Mutating a minibinder against PARP15

The target is protein mono-ADP-ribosyltransferase PARP15-like isoform X2.

Target sequence, possibly a single domain: MEVRNNHQNNEKRLFHGTSEDTVPIINESGFNRSYAGKNAAYYGNGSYFAVKADYSAQDTYSKPNANGEKFMYLCRVLTGDYTKGQANMIAPPPKGGSGVHMYDSVVDDKIPPSMFIVFHDTQAYPEYLITFK

Starting binder sequence: SVTVYFAPFRKNEKRFLKKLPKKVRKQVKKMRKRLPKKVRKALKKGDLEKAAEIIIIASDEIEDYIEANAKFARPIIRRYRRNQ

Predicted starting complex, target first:
């Protein structure tokens, strides 16, 4: 992880919709690399977080269980310095110049961004679980 | 409904709360106990953004209270806010 302790103003409260069977995994292990790999999508195998609760509340992300219940985490995410993502990433891109410093997260093509993707286990922390219908 | 985790200490919450002065621990538990009721009211109206806002405000208030009233916990809360 390249994020420094002084990046507290680069932290965001973001949402992660999930299925009921995944809830115990996230509660136990957070958003570790094993979980991220199972949820890989267009931007690759990072962990995906939405800016708006309503975005994460879509059934595609917050999948209803047999009783119609849906599950969403409100998370703290160290988004830091970010740039537009590209397909099939395994890590954020370099910040240019030296190539020593990497971006901390990537975003979708929306302006402003609607989604952040992070690639390191310690960048996201599930704070609250919201159960809703 | 909402399942509330005390963010700095998700897996170790009980241990952290036991380290707080008894008066501070009791107030934190009281503040957290009221949170599900407020969130449930917003969820019944279908207002997920309001529910999230209520959670965020309450979370910040609890952290502020601990920071102000548990001197030895102050660096822990500040580190959590920077490093999480």
């Amino acid at each position: 992880m390249e994020v420094r302790n002084n990046h507290q103003n680069n932290e965001k409260r973001l949402f992660h919709g999930t299925s009921e069977d995944t809830v115990p995994i996230i509660n136990e292990s957070g958003f570790n690399r094993s979980y991220a790999g199972k949820n890989a999508a267009y931007y690759g195998n990072g962990s995906y977080f939405a800016v708006k609760a309503d975005y994460s509340a879509q059934d595609t992300y917050s999948k209803p269980n047999a009783n119609g219940e849906k599950f969403m985490y409100l998370c703290r995410v160290l988004t830091g310095d970010y740039t537009k993502g590209q397909a099939n990433m395994i890590a954020p891109p370099p910040k240019g110049g030296s190539g020593v410093h990497m971006y901390d997260s990537v975003v979708d093509d929306k302006i402003p961004p609607s989604m952040f993707i992070v690639f390191h286990d310690t960048q996201a922390y599930p704070e609250y679980l919201i159960t809703f219908k | 409904s909402v399942t509330v985790y005390f963010a700095p200490f998700r897996k170790n919450e009980k241990r952290f709360l036991k380290k707080l002065p008894k008066k501070v621990r009791k107030q934190v538990k009281k503040m957290r106990k009221r949170l599900p009721k407020k969130v449930r009211k917003a969820l019944k109206k279908g207002d997920l953004e309001k529910a999230a806002e209520i959670i965020i405000i309450a979370s910040d208030e609890i952290e502020d209270y601990i920071e102000a009233n548990a001197k030895f916990a102050r660096p822990i809360i500040r580190r959590y806010r920077r490093n999480q």

All structures and binding effects described here are computed, and none is a laboratory measurement.

1. What does Val2Tyr + Glu49Leu do to the starting binder? Prediction: it ranks far worse. The binder's Glu49, in helix 3, hydrogen-bonds to the backbone of target Ala53 and Asp54, which a leucine side chain cannot do, while Val2 only grazes target Leu129 and Ile130. Losing those bonds may matter, but the variant cannot be placed reliably, and neither mutation is tested alone. The starting binder remains the working design.

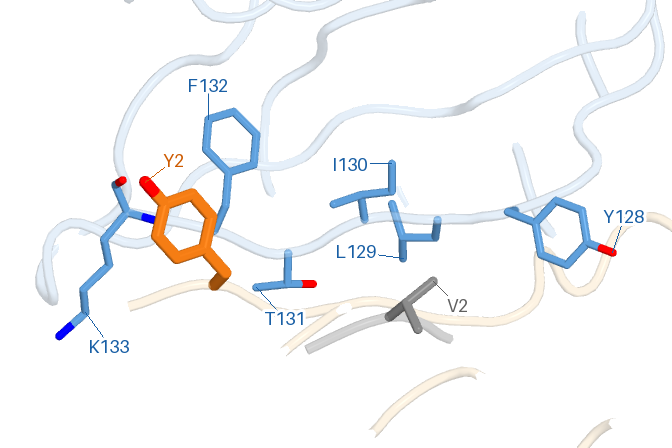
Val2Tyr overlaid on the earlier pose near target Leu129 and Ile130, with the old side chain gray, the new one orange and target residues blue. Throughout, dashed lines are the polar contacts of just the one model drawn; a bond that most other predictions lack is treated as absent in the text.

2. How does Arg10Phe + Tyr80Met fare? Prediction: it ranks worse and is dropped. Loop residue 10 trades a light touch on target Tyr125 for packing against target Leu129. In helix 4, residue 80 leaves target Tyr125 for target Glu11, Arg76 and Leu78. The binder shifts and its Leu43 loses target Ile130, so the new contacts may not repay the old.

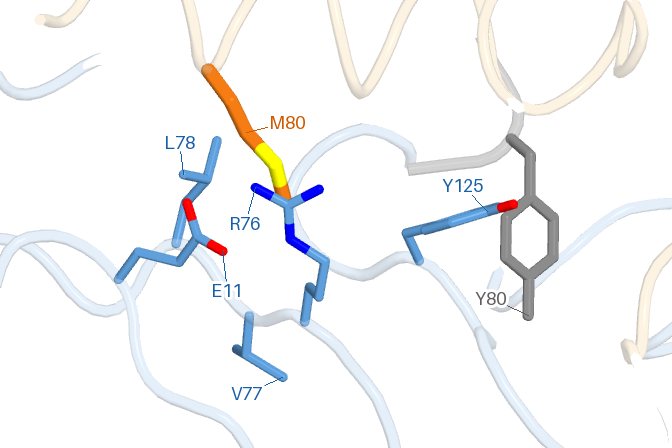
Tyr80Met near target Glu11, Arg76, Leu78 and Tyr125, with the old binder overlaid on the new pose.

3. What about Ser1Leu + Tyr80Ala? Prediction: computed affinity is essentially unchanged, and the working design stands. Residue 1 only brushes the target in either form, and alanine at 80 gives up the packing on target Tyr125. That aromatic contact therefore appears dispensable.

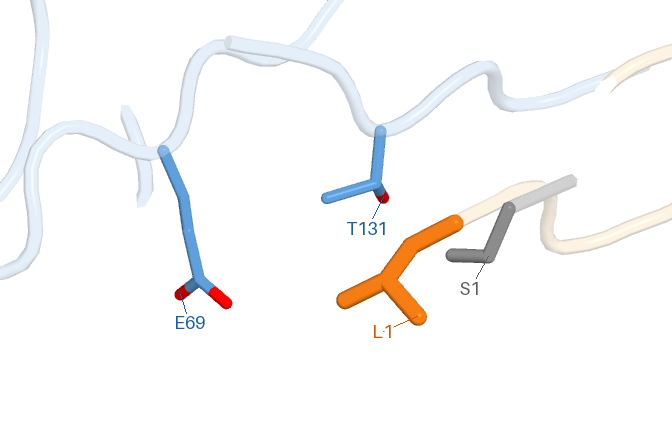
Ser1Leu beside target Glu69 and Thr131.

4. Where does Leu48Asn + Arg81Lys land? Prediction: it ranks far worse and is discarded. The binder's Leu48, in helix 3, rests against target Phe132, and a polar amide is probably a poor partner for that ring. Lysine keeps the positive charge at 81, which lay near target Arg76. No dependable pose emerges to check either effect.

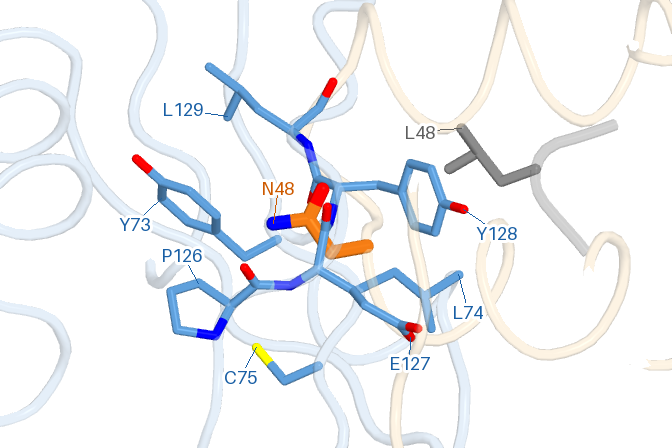
Leu48Asn overlaid on the earlier pose, with target Leu74, Glu127 and Tyr128.

5. What follows from Leu43Ile + Ile56Met? Prediction: modelled affinity is higher, and both mutations enter the working design. As the binder shifts, residue 43 in helix 2 moves from target Ile130 to Phe132. In helix 3, Met56 keeps isoleucine's contacts with target Arg13 and Leu74 and adds target Phe15. A longer, flexible nonpolar chain plausibly fills this patch better, though the gain belongs to the pair.

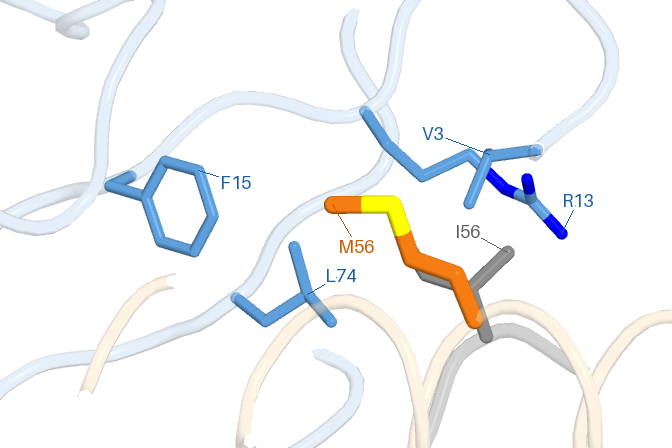
Ile56Met among target Arg13, Phe15 and Leu74.

6. Which way does Val4Leu + Met56Gln move the design? Prediction: it ranks worse, so neither mutation stays. Leu4, on the binder's strand, settles against target Tyr128, but Gln56 loses target Phe15 while keeping target Arg13 and Leu74. Glutamine is about as long as methionine, which suggests that the patch needs nonpolar character as well as reach.

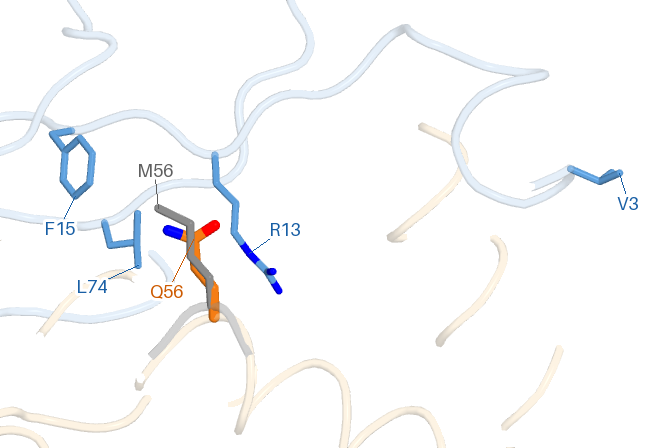
Met56Gln among target Arg13, Phe15 and Leu74.

7. What should we expect of Glu49Lys + Ile57Ala? Prediction: computed affinity is lower, and the pair is set aside. The binder's Glu49 sits near the like charge of target Asp54, yet lysine finds no lasting contact and forfeits the bonds to the backbone of target Ala53 and Asp54. Those bonds may outweigh the repulsion. Residue 57 has no stable partner before or after, and the binder shifts, changing how its strand pairs with the target.

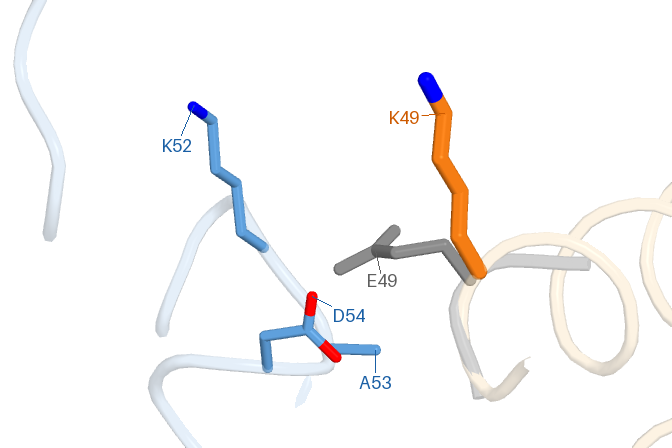
Glu49Lys beside target Lys52, Ala53 and Asp54.

8. And Pro8Tyr + Met56Glu? Prediction: the variant ranks worse and is not kept. Tyrosine loses the loop proline's faint contacts, and Glu56 retains only target Arg13, leaving target Phe15 and Leu74. A carboxylate probably suits those nonpolar neighbors poorly. The binder also moves, losing backbone bonds to target Leu129 and Thr131.

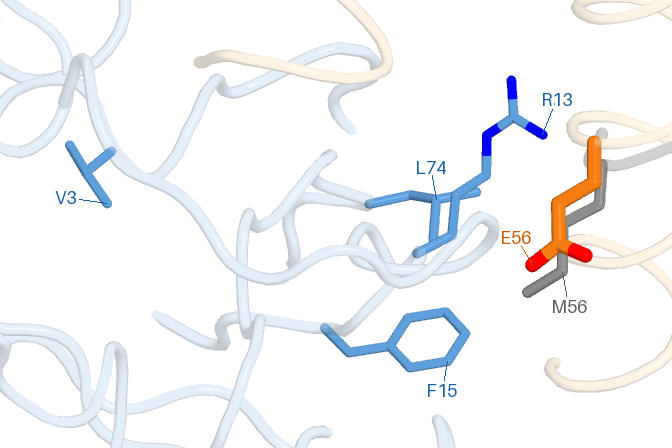
Met56Glu with target Arg13, Phe15 and Leu74.

9. How does Phe6Lys + Leu48Ile compare? Prediction: it ranks better and becomes the working design. Strand residue 6 loosens its contact with target Tyr128, while Ile48 holds target Phe132 and adds target Met72. The binder's Phe9 also gains target Ser29 and Pro126. Broader nonpolar packing may explain the result, but the round does not separate the two mutations.

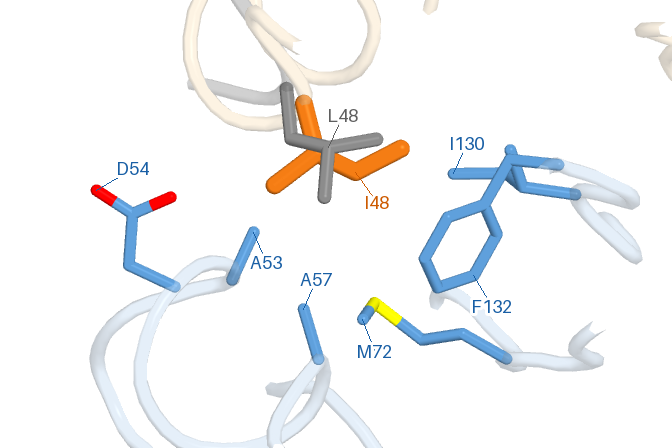
Leu48Ile near target Met72, Ile130 and Phe132.

10. What happens with Tyr5His + Ala52Arg? Prediction: expected affinity is far lower, and both are dropped. The binder's Tyr5 only skims target Tyr128 and Leu129, whereas Ala52 in helix 3 lies against target Phe15. A long, charged arginine may not fit where a methyl group sits, although the variant has no trustworthy pose to confirm this.

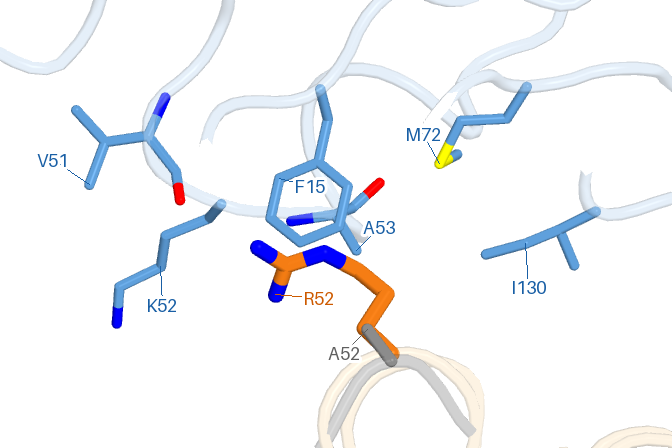
Ala52Arg overlaid on the earlier pose near target Phe15, Met72 and Ile130.

11. What comes of Pro8Gln + Phe9Leu? Prediction: it ranks worse, and the loop stays as it is. Residue 8 moves from target Glu127 to Asn27. The binder's Phe9 lies across target Glu28, Ser29, Gly30, Tyr125 and Pro126, and leucine holds none of them steadily. A broad, flat ring seems better able to span this surface.

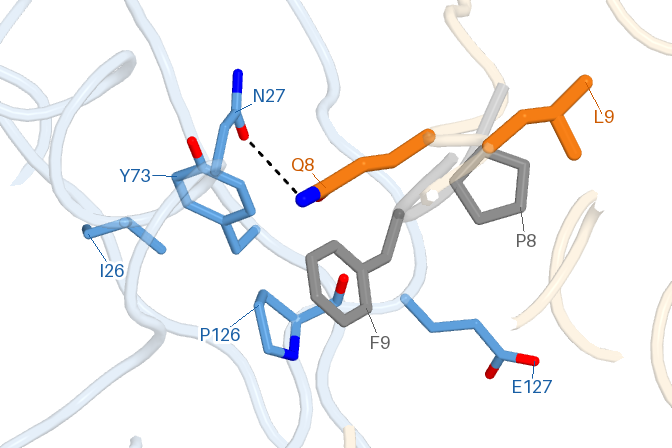
Pro8Gln + Phe9Leu near target Asn27, Pro126 and Glu127, with the old binder overlaid on the new pose.

12. How does the design take Ser59Trp + Glu63Trp? Prediction: modelled affinity is far lower, so neither is retained. In helix 3, Ser59 hydrogen-bonds to target Arg13, Arg76 and Tyr128, and Glu63 forms a salt bridge with target Arg76. Trp59 keeps only the packing on target Tyr128, and Trp63 has no regular partner. The bulky rings probably break up a polar network, and the shifted binder loses much of its Phe9 packing too.

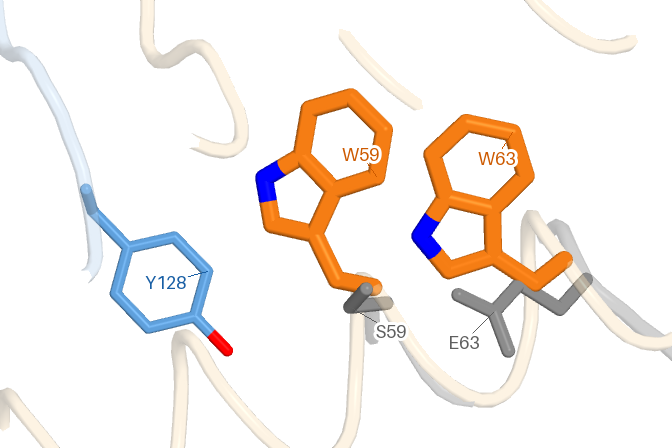
Ser59Trp + Glu63Trp near target Tyr128, with the old binder overlaid on the new pose.

13. What does Ser1Trp + Lys6Gln bring? Prediction: it ranks worse and is left behind. Trp1, like serine, merely grazes the target. Gln6 sits more closely on target Tyr128, but the binder's Leu35 loses that ring and its Ile48 loses target Met72. These indirect losses may outweigh the local gain.

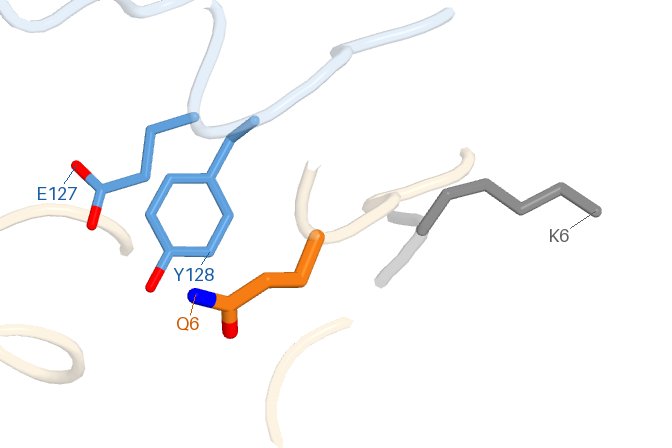
Lys6Gln near target Glu127 and Tyr128, with the old binder overlaid on the new pose.

14. Where does Ser1Tyr + Met56Lys stand? Prediction: computed affinity is lower, and the working design is unchanged. Residue 1 stays peripheral. Lys56 keeps methionine's packing on target Arg13, Phe15 and Leu74 and adds a backbone hydrogen bond with that arginine, so the contacts do not explain the result. Positive charge beside an arginine and nonpolar groups may carry a cost.

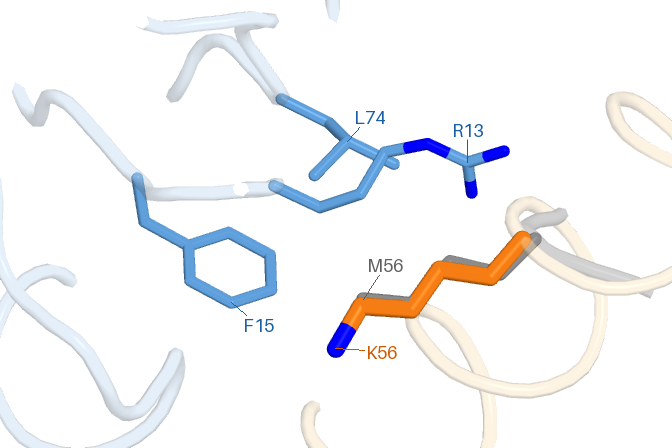
Met56Lys among target Arg13, Phe15 and Leu74.

15. What of Ser1Trp + Val4Phe? Prediction: this pair ranks worse and is dropped. Both original residues touch the target only lightly, whereas Trp1 rests on target Glu69 and Phe4 on target Tyr128. The added contacts offer no explanation for the decline.

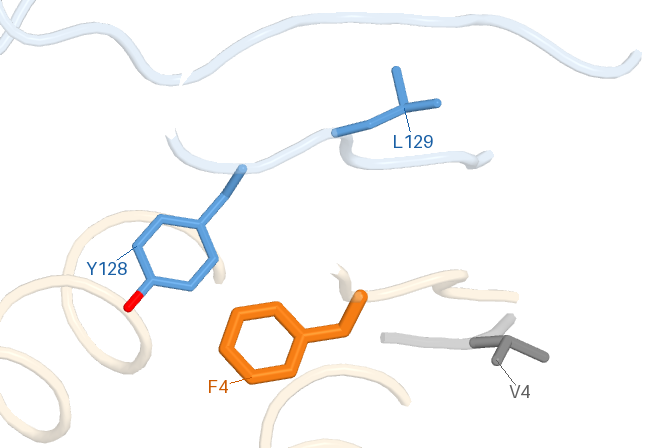
Val4Phe near target Tyr128 and Leu129, with the old binder overlaid on the new pose.

16. How does Tyr5Gln + Ile43Leu turn out? Prediction: expected affinity is higher, and both mutations carry forward. Where tyrosine made glancing contact, Gln5 lies against target Leu129 and pairs with it backbone to backbone. Residue 43, leucine again, returns from target Phe132 to Ile130, and the binder's Ala7 gains target Pro126 and Glu127. The strand may be seated better, though neither mutation can take sole credit.

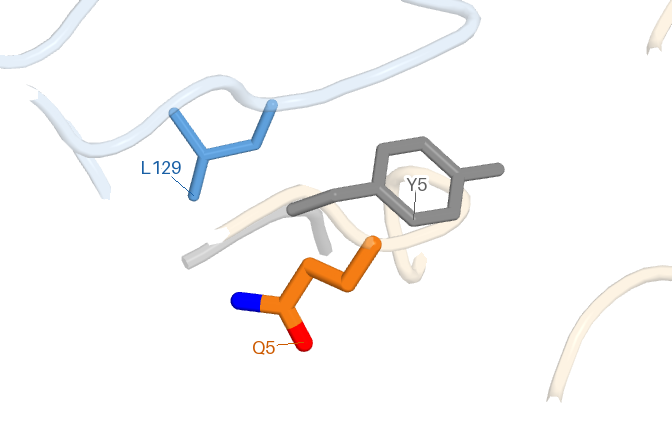
Tyr5Gln beside target Leu129, with the old binder overlaid on the new pose.

17. What is the effect of Leu35Met + Asn83Gly? Prediction: it ranks about level and is not adopted. In helix 2, methionine covers target Tyr128 as leucine does, and Gly83 brushes target Tyr125 where asparagine had no stable contact. Changes elsewhere may offset one another: the binder's Val2 gains target Thr131, while its Met56 and Ser59 lose some contacts.

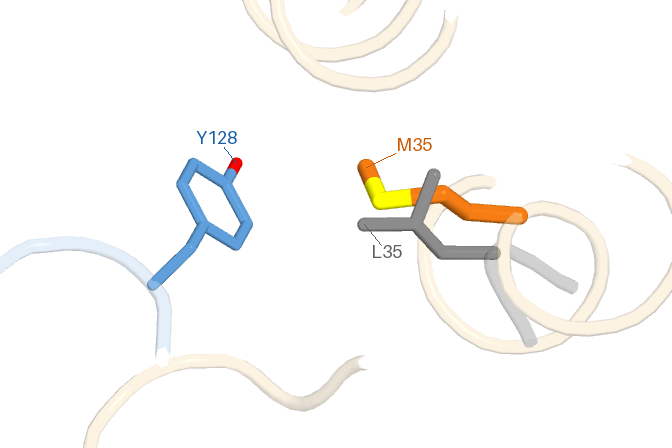
Leu35Met beside target Tyr128.

18. What results from Glu49Lys + Met56Arg? Prediction: it ranks far worse and is discarded. Lys49 forms a salt bridge with target Asp54 but loses glutamate's bonds to the target backbone. Arg56 keeps only target Arg13, leaving target Phe15 and Leu74, and the binder shifts. The new charge pairing apparently cannot make up for these losses.

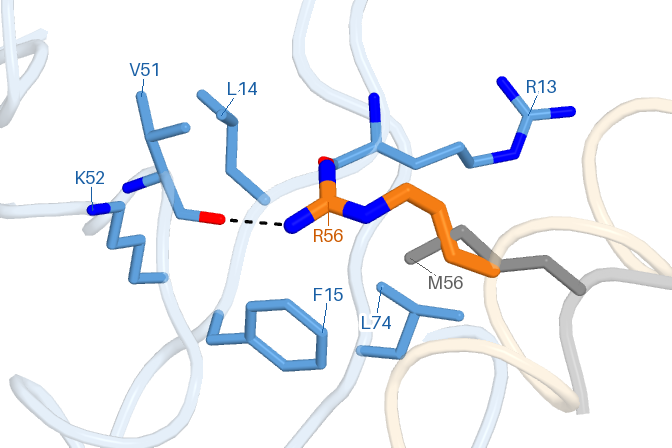
Met56Arg near target Arg13, Phe15 and Leu74.

The best design overall comes from round 16 and carries Tyr5Gln + Phe6Lys + Leu48Ile + Ile56Met. It ranks far better than the starting binder, and its interface is predicted with confidence.

Final binder sequence: SVTVQKAPFRKNEKRFLKKLPKKVRKQVKKMRKRLPKKVRKALKKGDIEKAAEIIMIASDEIEDYIEANAKFARPIIRRYRRNQ

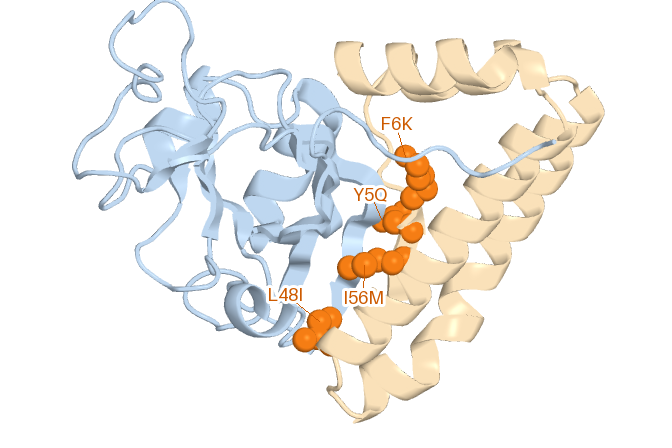
The final complex, with the target pale blue, the binder pale orange and the side chains that differ from the start as orange spheres.

So what does this target want from a binder? The predictions favor a nonpolar face on helix 3: isoleucine at 48 against target Met72 and Phe132, a small alanine at 52 against target Phe15, and methionine at 56 across target Arg13, Phe15 and Leu74. The binder's Leu35, Leu43 and unmutated Ile55 extend this packing over target Tyr128 and Ile130. Around that face they favor polar anchors, with Glu49 bonding to the target backbone, a compact Ser59 in the hydrogen-bond network, and Asp60 and Glu63 paired with target Arg13 and Arg76. They also favor a strand, bearing Gln5, that pairs with target Leu129 and Thr131, followed by an aromatic ring at binder position 9.

The predictions disfavor polar or charged residues at 56, asparagine at 48, replacement of Glu49, and bulk at 52, 59 and 63. Larger side chains at 1 and 4 bring no predicted benefit, even when they add contacts. Since every round changes two residues, each of these single-position preferences remains an inference.